Side-chain swaps in a nanobody against a hemoglobin-like protein

The starting design is a 118-residue nanobody, and its target is a hemoglobin-like protein.

Target sequence: MSGGAHEDVPLGPDNTPYDSMGGEARVRLLADTFYEVMDRNPEFQGIRALHPDDLGTSRDKFFQFLSGWLGGPQLYIQQHGHPRLRMRHAPFPIGESERDQWLGCMAEAMDEMSISGQLRTFLDARFAQVADFMRNRG

Starting nanobody: EVQLVESGGGVVQPGRSLRLSCAASGFTLSDYYMHWVRQAPGKGLEWIGNINIWAQTVYNPSLKSLVTISRDDSTNTLYLQMNSLRAEDTAIYYCARDDFGLGDLLYWGKGTLVTVSS

A model of the two together, with the target as the first chain:
Amino acid sequence: MSGGAHEDVPLGPDNTPYDSMGGEARVRLLADTFYEVMDRNPEFQGIRALHPDDLGTSRDKFFQFLSGWLGGPQLYIQQHGHPRLRMRHAPFPIGESERDQWLGCMAEAMDEMSISGQLRTFLDARFAQVADFMRNRG
Amino acid sequence: EVQLVESGGGVVQPGRSLRLSCAASGFTLSDYYMHWVRQAPGKGLEWIGNINIWAQTVYNPSLKSLVTISRDDSTNTLYLQMNSLRAEDTAIYYCARDDFGLGDLLYWGKGTLVTVSS
Repeated sequence: MSGGAHEDVPLGPDNTPYDSMGGEARVRLLADTFYEVMDRNPEFQGIRALHPDDLGTSRDKFFQFLSGWLGGPQLYIQQHGHPRLRMRHAPFPIGESERDQWLGCMAEAMDEMSISGQLRTFLDARFAQVADFMRNRG
Repeated sequence: EVQLVESGGGVVQPGRSLRLSCAASGFTLSDYYMHWVRQAPGKGLEWIGNINIWAQTVYNPSLKSLVTISRDDSTNTLYLQMNSLRAEDTAIYYCARDDFGLGDLLYWGKGTLVTVSS
């Protein structure tokens, strides 16, 4: 019986990335791990410097955004309204270095969580598109 | 080549319902987050809600009980159902495409005017 095996079903409305990752606990862990990596790894000091000293709010907002973005509960919009993430990042210098640091930080976080298979393939492609779209410096 | 054309607006009496359509061409609707936004006369833009690539919907909390967003993938058309219309719902209604689910609306239709006459 193949009940509950996420690898058996392609990603889509019936097996969202949220479901495939393991739901709220794992999405929260991804958000937390991402910021833990950013805070501790000097290679990502450039993007770390764009954040306040206390990352608590950043972790919460990112988790809330990821939840809905991956196909789970729409937490960010419920608490903060329409995200407008590129516009909200306009005051910060986001060039190729910041894009690459962000992607490297996320890749390390996903590695630590053993995220692999079709989920990893989807996230790698999706995060690359988003990180490049967020650039505002040449 | 990317086009969004809203329709279904017009003059409607308070308390009535109205369904707006947004015909999309040049792309597949289900590949993108799609939004409805409105602008009342003399006011700023007000976000109504969206439908994401997972077919989930989310609404502005102040409008949640009054609106429903849906789409028909076979006709590549987005819909906004509005119920119990009030004079304050008079606005130009826009559909817009959000390429990555980040809430940045890069492609907009021309809008359709809804007038709710008291």

All structures and outcomes here come from computer prediction, with nothing measured in an experiment. Numbering runs sequentially along each chain and follows no antibody scheme.

The nanobody sits mainly on two loops. In CDR2, W54 lies against a target patch that includes P17, L70 and F122, while Q56 and V58 meet the target's G71–I77 stretch. In CDR3, F100, L102 and L106 rest on the helix carrying target F133, and residues 102–104 hydrogen-bond along target H82–M87. Framework W47 leans on target I77 and H82. Each mutant alters the running best, initially this design.

1. N52→L changes a CDR2 residue that only grazes target G68 and Q74. Predicted binding is weaker, and the mutant has no reliable placement on the target. A small polar side chain may suit this spot better, though contacts cannot confirm it.

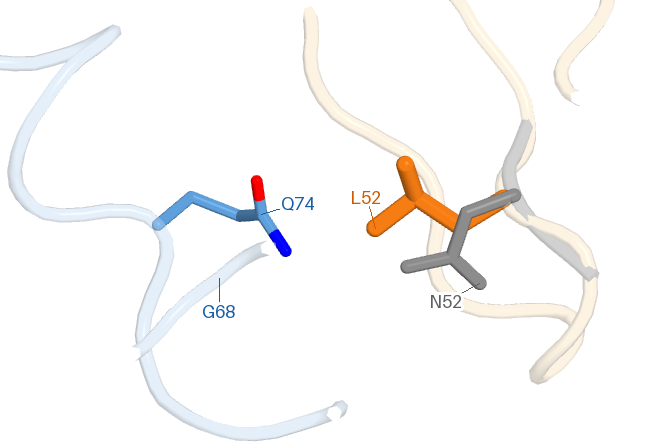
N52→L near target G68 and Q74, with the old side chain gray, the new one orange and target residues blue. Here and below, any dashes link polar atoms that lie close in one sampled model; some don't hold up in repeat predictions, and the text doesn't count them.

2. F100→L replaces a CDR3 residue that rests on target Q129, V130 and F133 and hydrogen-bonds through its backbone to W69. Predicted binding is essentially unchanged, and the swap is not kept. Leucine preserves those contacts and adds a backbone bond to target R126, suggesting that an aliphatic group can cover this surface too.

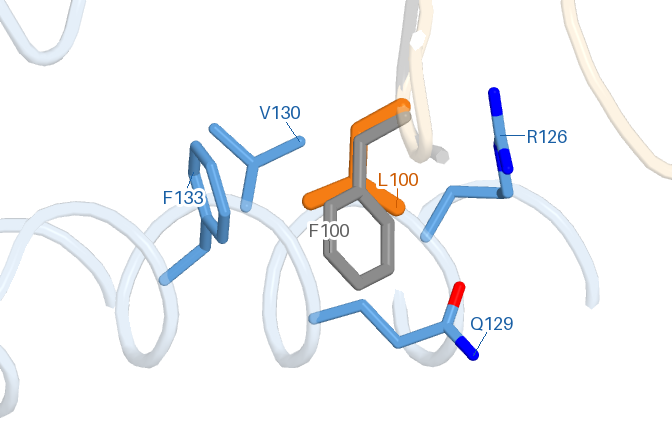
F100→L with target R126, Q129, V130 and F133.

3. W54→V shrinks the CDR2 tryptophan that spans target G12, T16, P17, L70, G71 and F122 and hydrogen-bonds to the W69 backbone. The mutant is predicted to bind more weakly, and its position is uncertain. Valine probably cannot cover so broad a patch, and its side chain offers no hydrogen bond.

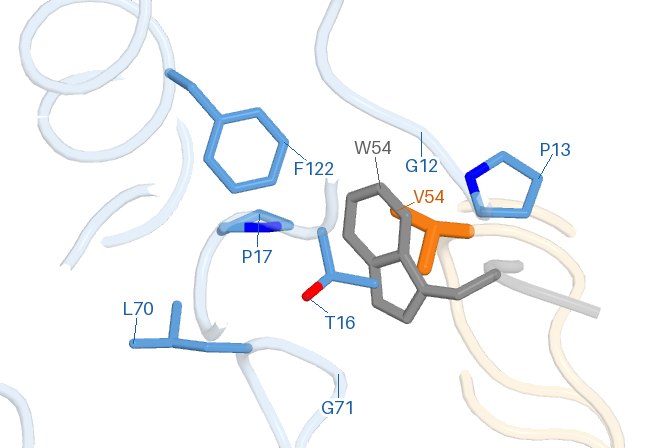
W54→V with target G12, T16, P17, L70, G71 and F122.

4. Q56→P removes a CDR2 glutamine that hydrogen-bonds to target Q74 and the G71 backbone. Predicted binding is weaker, with no trustworthy model of the complex. Proline lacks the side-chain amide and may also bend the loop unfavorably.

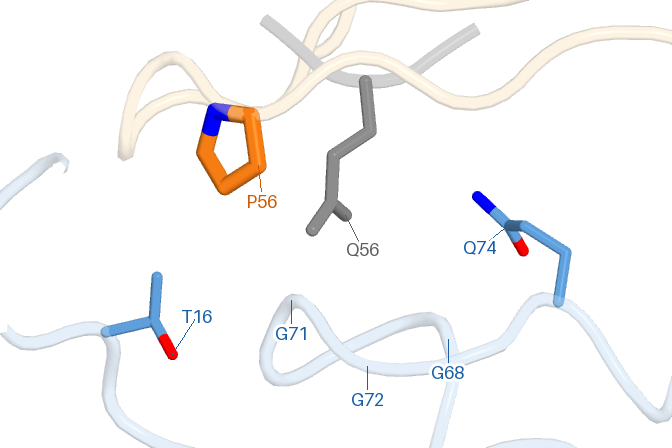
Q56→P with target T16, G68, G71, G72 and Q74.

5. G101→L adds a side chain where CDR3 just brushes target F65 and W69. The result is weaker predicted binding and no settled arrangement. The loop may need glycine's small size or backbone freedom.

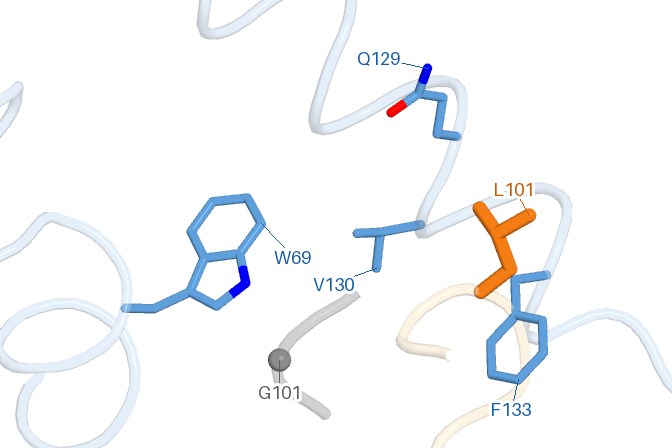
G101→L overlaid on the earlier design's pose, with target W69, Q129, V130 and F133.

6. F100→Y + L106→Q alters two CDR3 residues that touch target F133, the first also covering Q129 and V130. Predicted binding is stronger, and this becomes the running best. Both new residues still meet F133. Y100 loses target V130 and gains a backbone bond to R126, while binder L102 loses its bond to target R84. Polar tips may suit partly exposed positions, but this mutant alone cannot divide the credit.

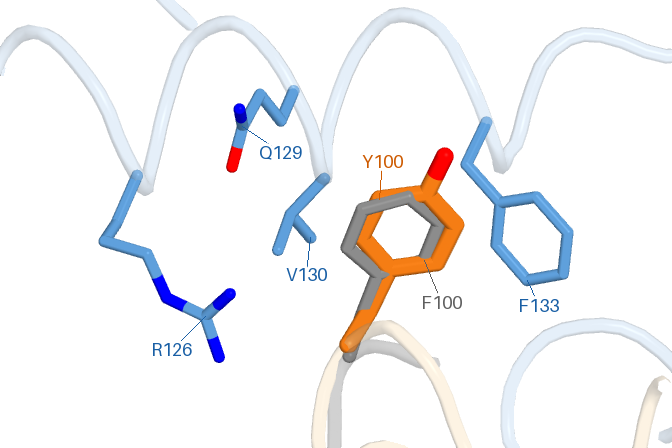
F100→Y with target R126, Q129, V130 and F133.

7. D104→Y replaces a CDR3 aspartate that touches target R84, R86 and F133 and hydrogen-bonds to the backbone of L85, R86 and M87. This mutant is predicted to bind more weakly. Tyrosine lies against target R86, P91 and F133, but those bonds disappear, as does binder L102's bond to target L85. A carboxylate can accept bonds from successive backbone NH groups, and new packing apparently does not compensate.

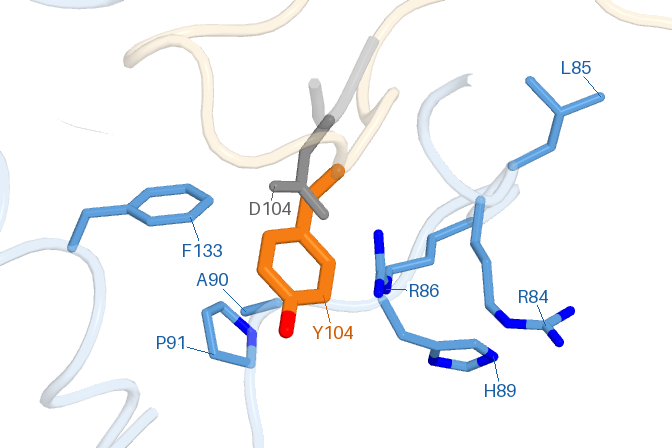
D104→Y with target R84, L85, R86, P91 and F133.

8. H35→I + L102→H changes a CDR1 residue skimming target H82 and the CDR3 leucine nestled among target F65, L85, V130, F133 and M134. Predicted binding is far weaker, and no dependable pose emerges. A polar ring in that hydrophobic pocket is a plausible cause, although H35→I could also contribute.

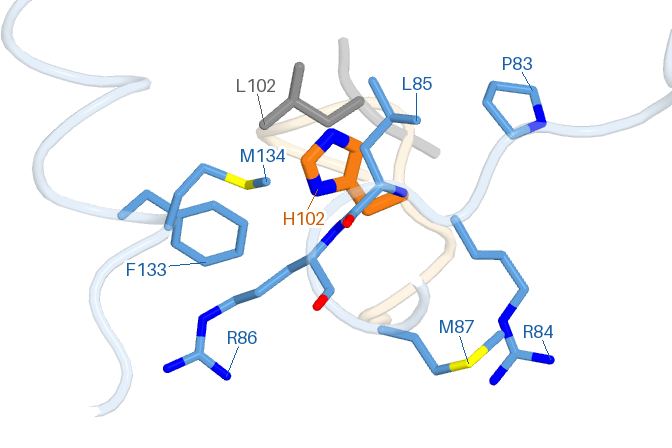
L102→H overlaid on the earlier design's pose, with target P83–M87, F133 and M134.

9. Y100→F removes the hydroxyl from the ring lying on target Q129 and F133, leaving binder Q106 in place. Predicted binding is weaker. Contact with target V130 returns, but the R126 bond goes; binder L102 also loses target M134, and binder D104 its bond to target L85. Tyrosine therefore helps when Q106 is present, perhaps by adjusting how the loop sits, since no hydroxyl bond to the target is seen.

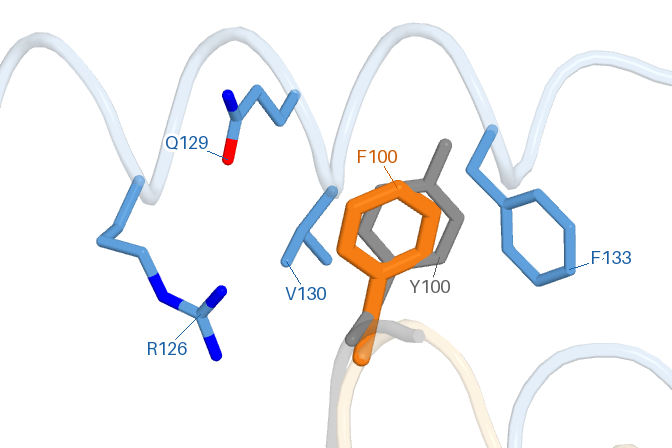
Y100→F with target R126, Q129, V130 and F133.

10. A55→D puts a charge at a CDR2 position with no consistent target contact. The mutant is predicted to bind more tightly and becomes the running best. Aspartate reaches target P13, probably extending the patch held by binder W54. No salt bridge appears, so the role of the charge is unclear.

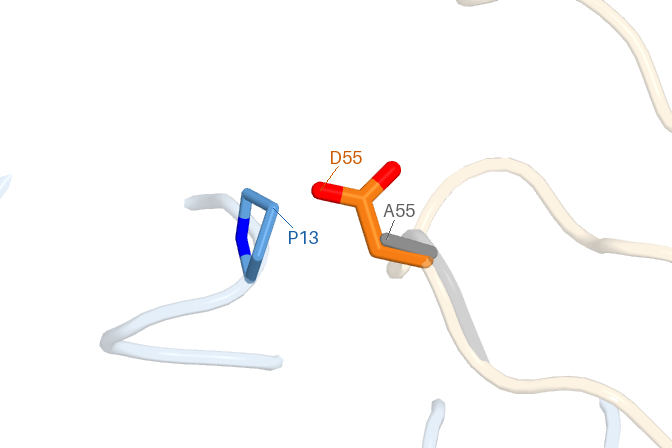
A55→D with target P13.

11. L102→F enlarges the side chain surrounded by target F65, L85, V130, F133 and M134. Predicted binding is much weaker. Phenylalanine keeps these neighbors except M134, while binder G103 and D104 lose hydrogen bonds to target H82 and L85, respectively. The ring seems to displace the adjoining loop, suggesting that shape matters here as well as hydrophobicity.

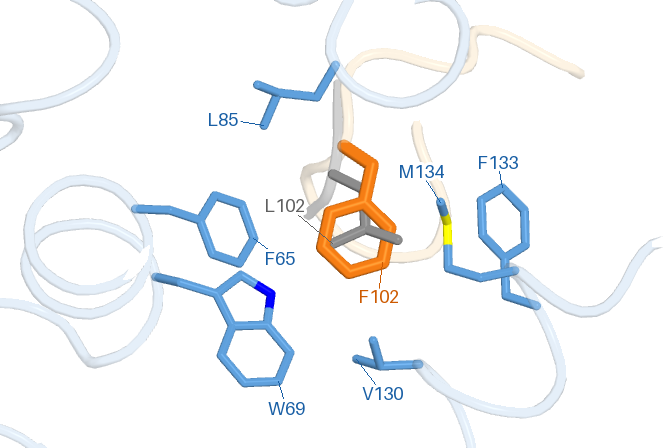
L102→F with target F65, W69, L85, V130, F133 and M134.

12. Y33→W widens a CDR1 ring that scarcely reaches target G68, W69 and R126. Predicted binding is far stronger, and the swap is carried forward. Tryptophan settles against target W69, likely because its larger ring closes a gap. Binder Y100 loses its backbone bond to target R126, which thus appears dispensable.

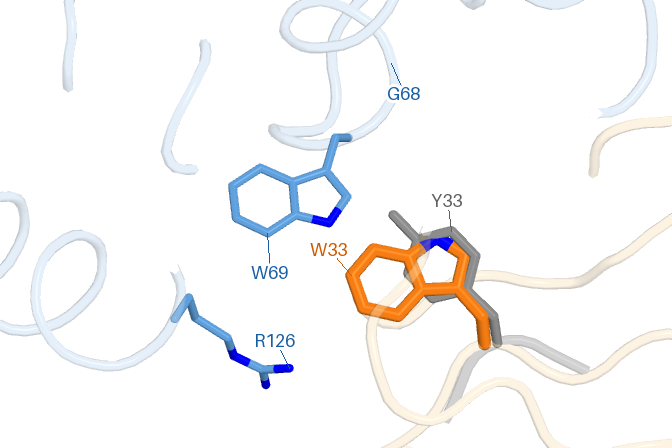
Y33→W with target G68, W69 and R126.

13. Y59→N trims a CDR2 residue that has no lasting contact with the target. With stronger predicted binding, this mutant becomes the running best. Asparagine itself only grazes target I77, but binder P61 now rests on that residue. The benefit may be indirect, with the smaller side chain letting the nearby framework approach.

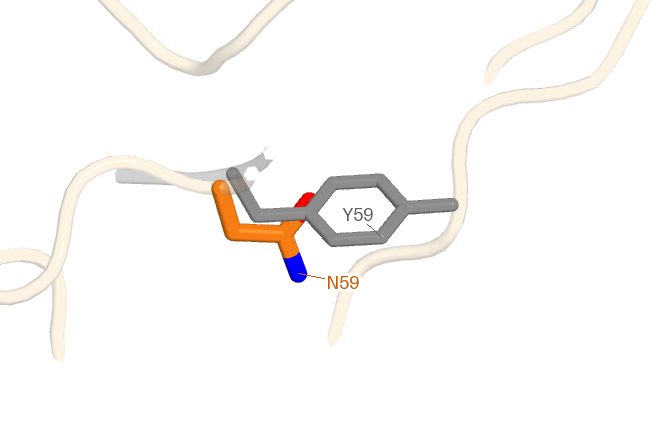
Y59→N, with no target residue close enough to be drawn.

14. H35→Q + W54→N alters the histidine lightly touching target H82 and the tryptophan spread over target P17, L70, F122 and their neighbors. The mutant is predicted to bind far more weakly and cannot be placed with confidence. Loss of the broad ring is a likely cause, in line with W54→V, but the two swaps are not separated.

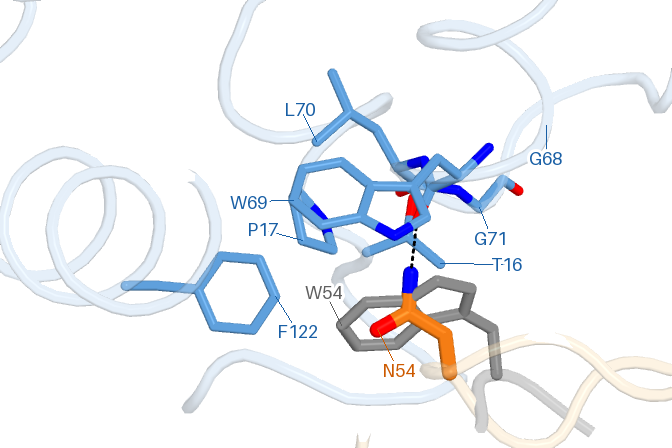
W54→N with target T16, P17, W69, L70, G71 and F122.

15. G101→N puts a polar side chain at the glycine bordering target F65 and W69. Predicted binding is far weaker. Asparagine makes only glancing contact with W69. Binder W33 and W47 gain some packing, but P61 leaves target I77, and the hydrogen bonds from binder W47 and L102 to target H82 and L85 vanish. Since leucine is also disfavored, a side chain here probably disturbs the seating regardless of polarity.

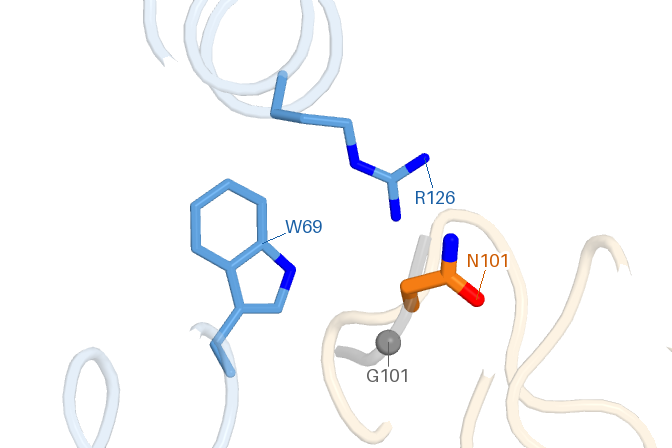
G101→N with target W69 and R126.

16. G103→Y adds a ring to the CDR3 glycine whose backbone hydrogen-bonds to target H82. Predicted binding is weaker. Tyrosine touches target F65, H82, P83 and L85 and makes a backbone bond with R86, which also forms a salt bridge with binder D104. However, binder L102 loses both packing and bonding to target L85, and binder W47 its bond to target H82. The new contacts seem to displace more valuable ones.

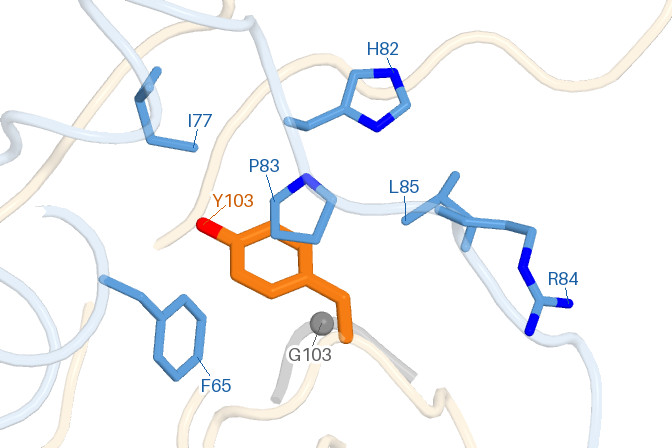
G103→Y with target F65, I77, H82, P83, R84 and L85.

The best design overall is mutant 13, carrying Y33→W + A55→D + Y59→N + F100→Y + L106→Q. It is predicted to bind far more tightly than the start, and its interface is modelled with confidence.

Final nanobody: EVQLVESGGGVVQPGRSLRLSCAASGFTLSDYWMHWVRQAPGKGLEWIGNINIWDQTVNNPSLKSLVTISRDDSTNTLYLQMNSLRAEDTAIYYCARDDYGLGDLQYWGKGTLVTVSS

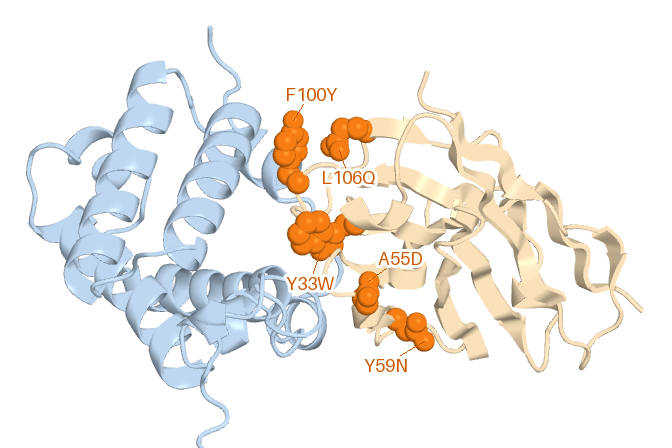
The final complex, with the target pale blue, the binder pale orange and side chains that differ from the start as orange spheres.

Against this target, the predictions favor two hydrophobic anchors on the binder: a broad tryptophan at 54 over target P17, L70 and F122, and a leucine at 102 in the pocket around target F65, L85 and F133. They also favor aspartate at 104 for bonding to the target's L85–M87 backbone, and tryptophan at 33 against target W69. Around these, they prefer binder Y100 in the company of Q106, D55 beside target P13, and the compact N59, with framework P61 joining W47 on target I77.

The predictions argue against shrinking binder position 54, putting a ring at 102 or 104, replacing the glycines at 101 and 103, and trading polar N52 for leucine or Q56 for proline. Added bulk is favored where it appears to fill a gap while sparing CDR3's hydrogen bonds along target H82–M87.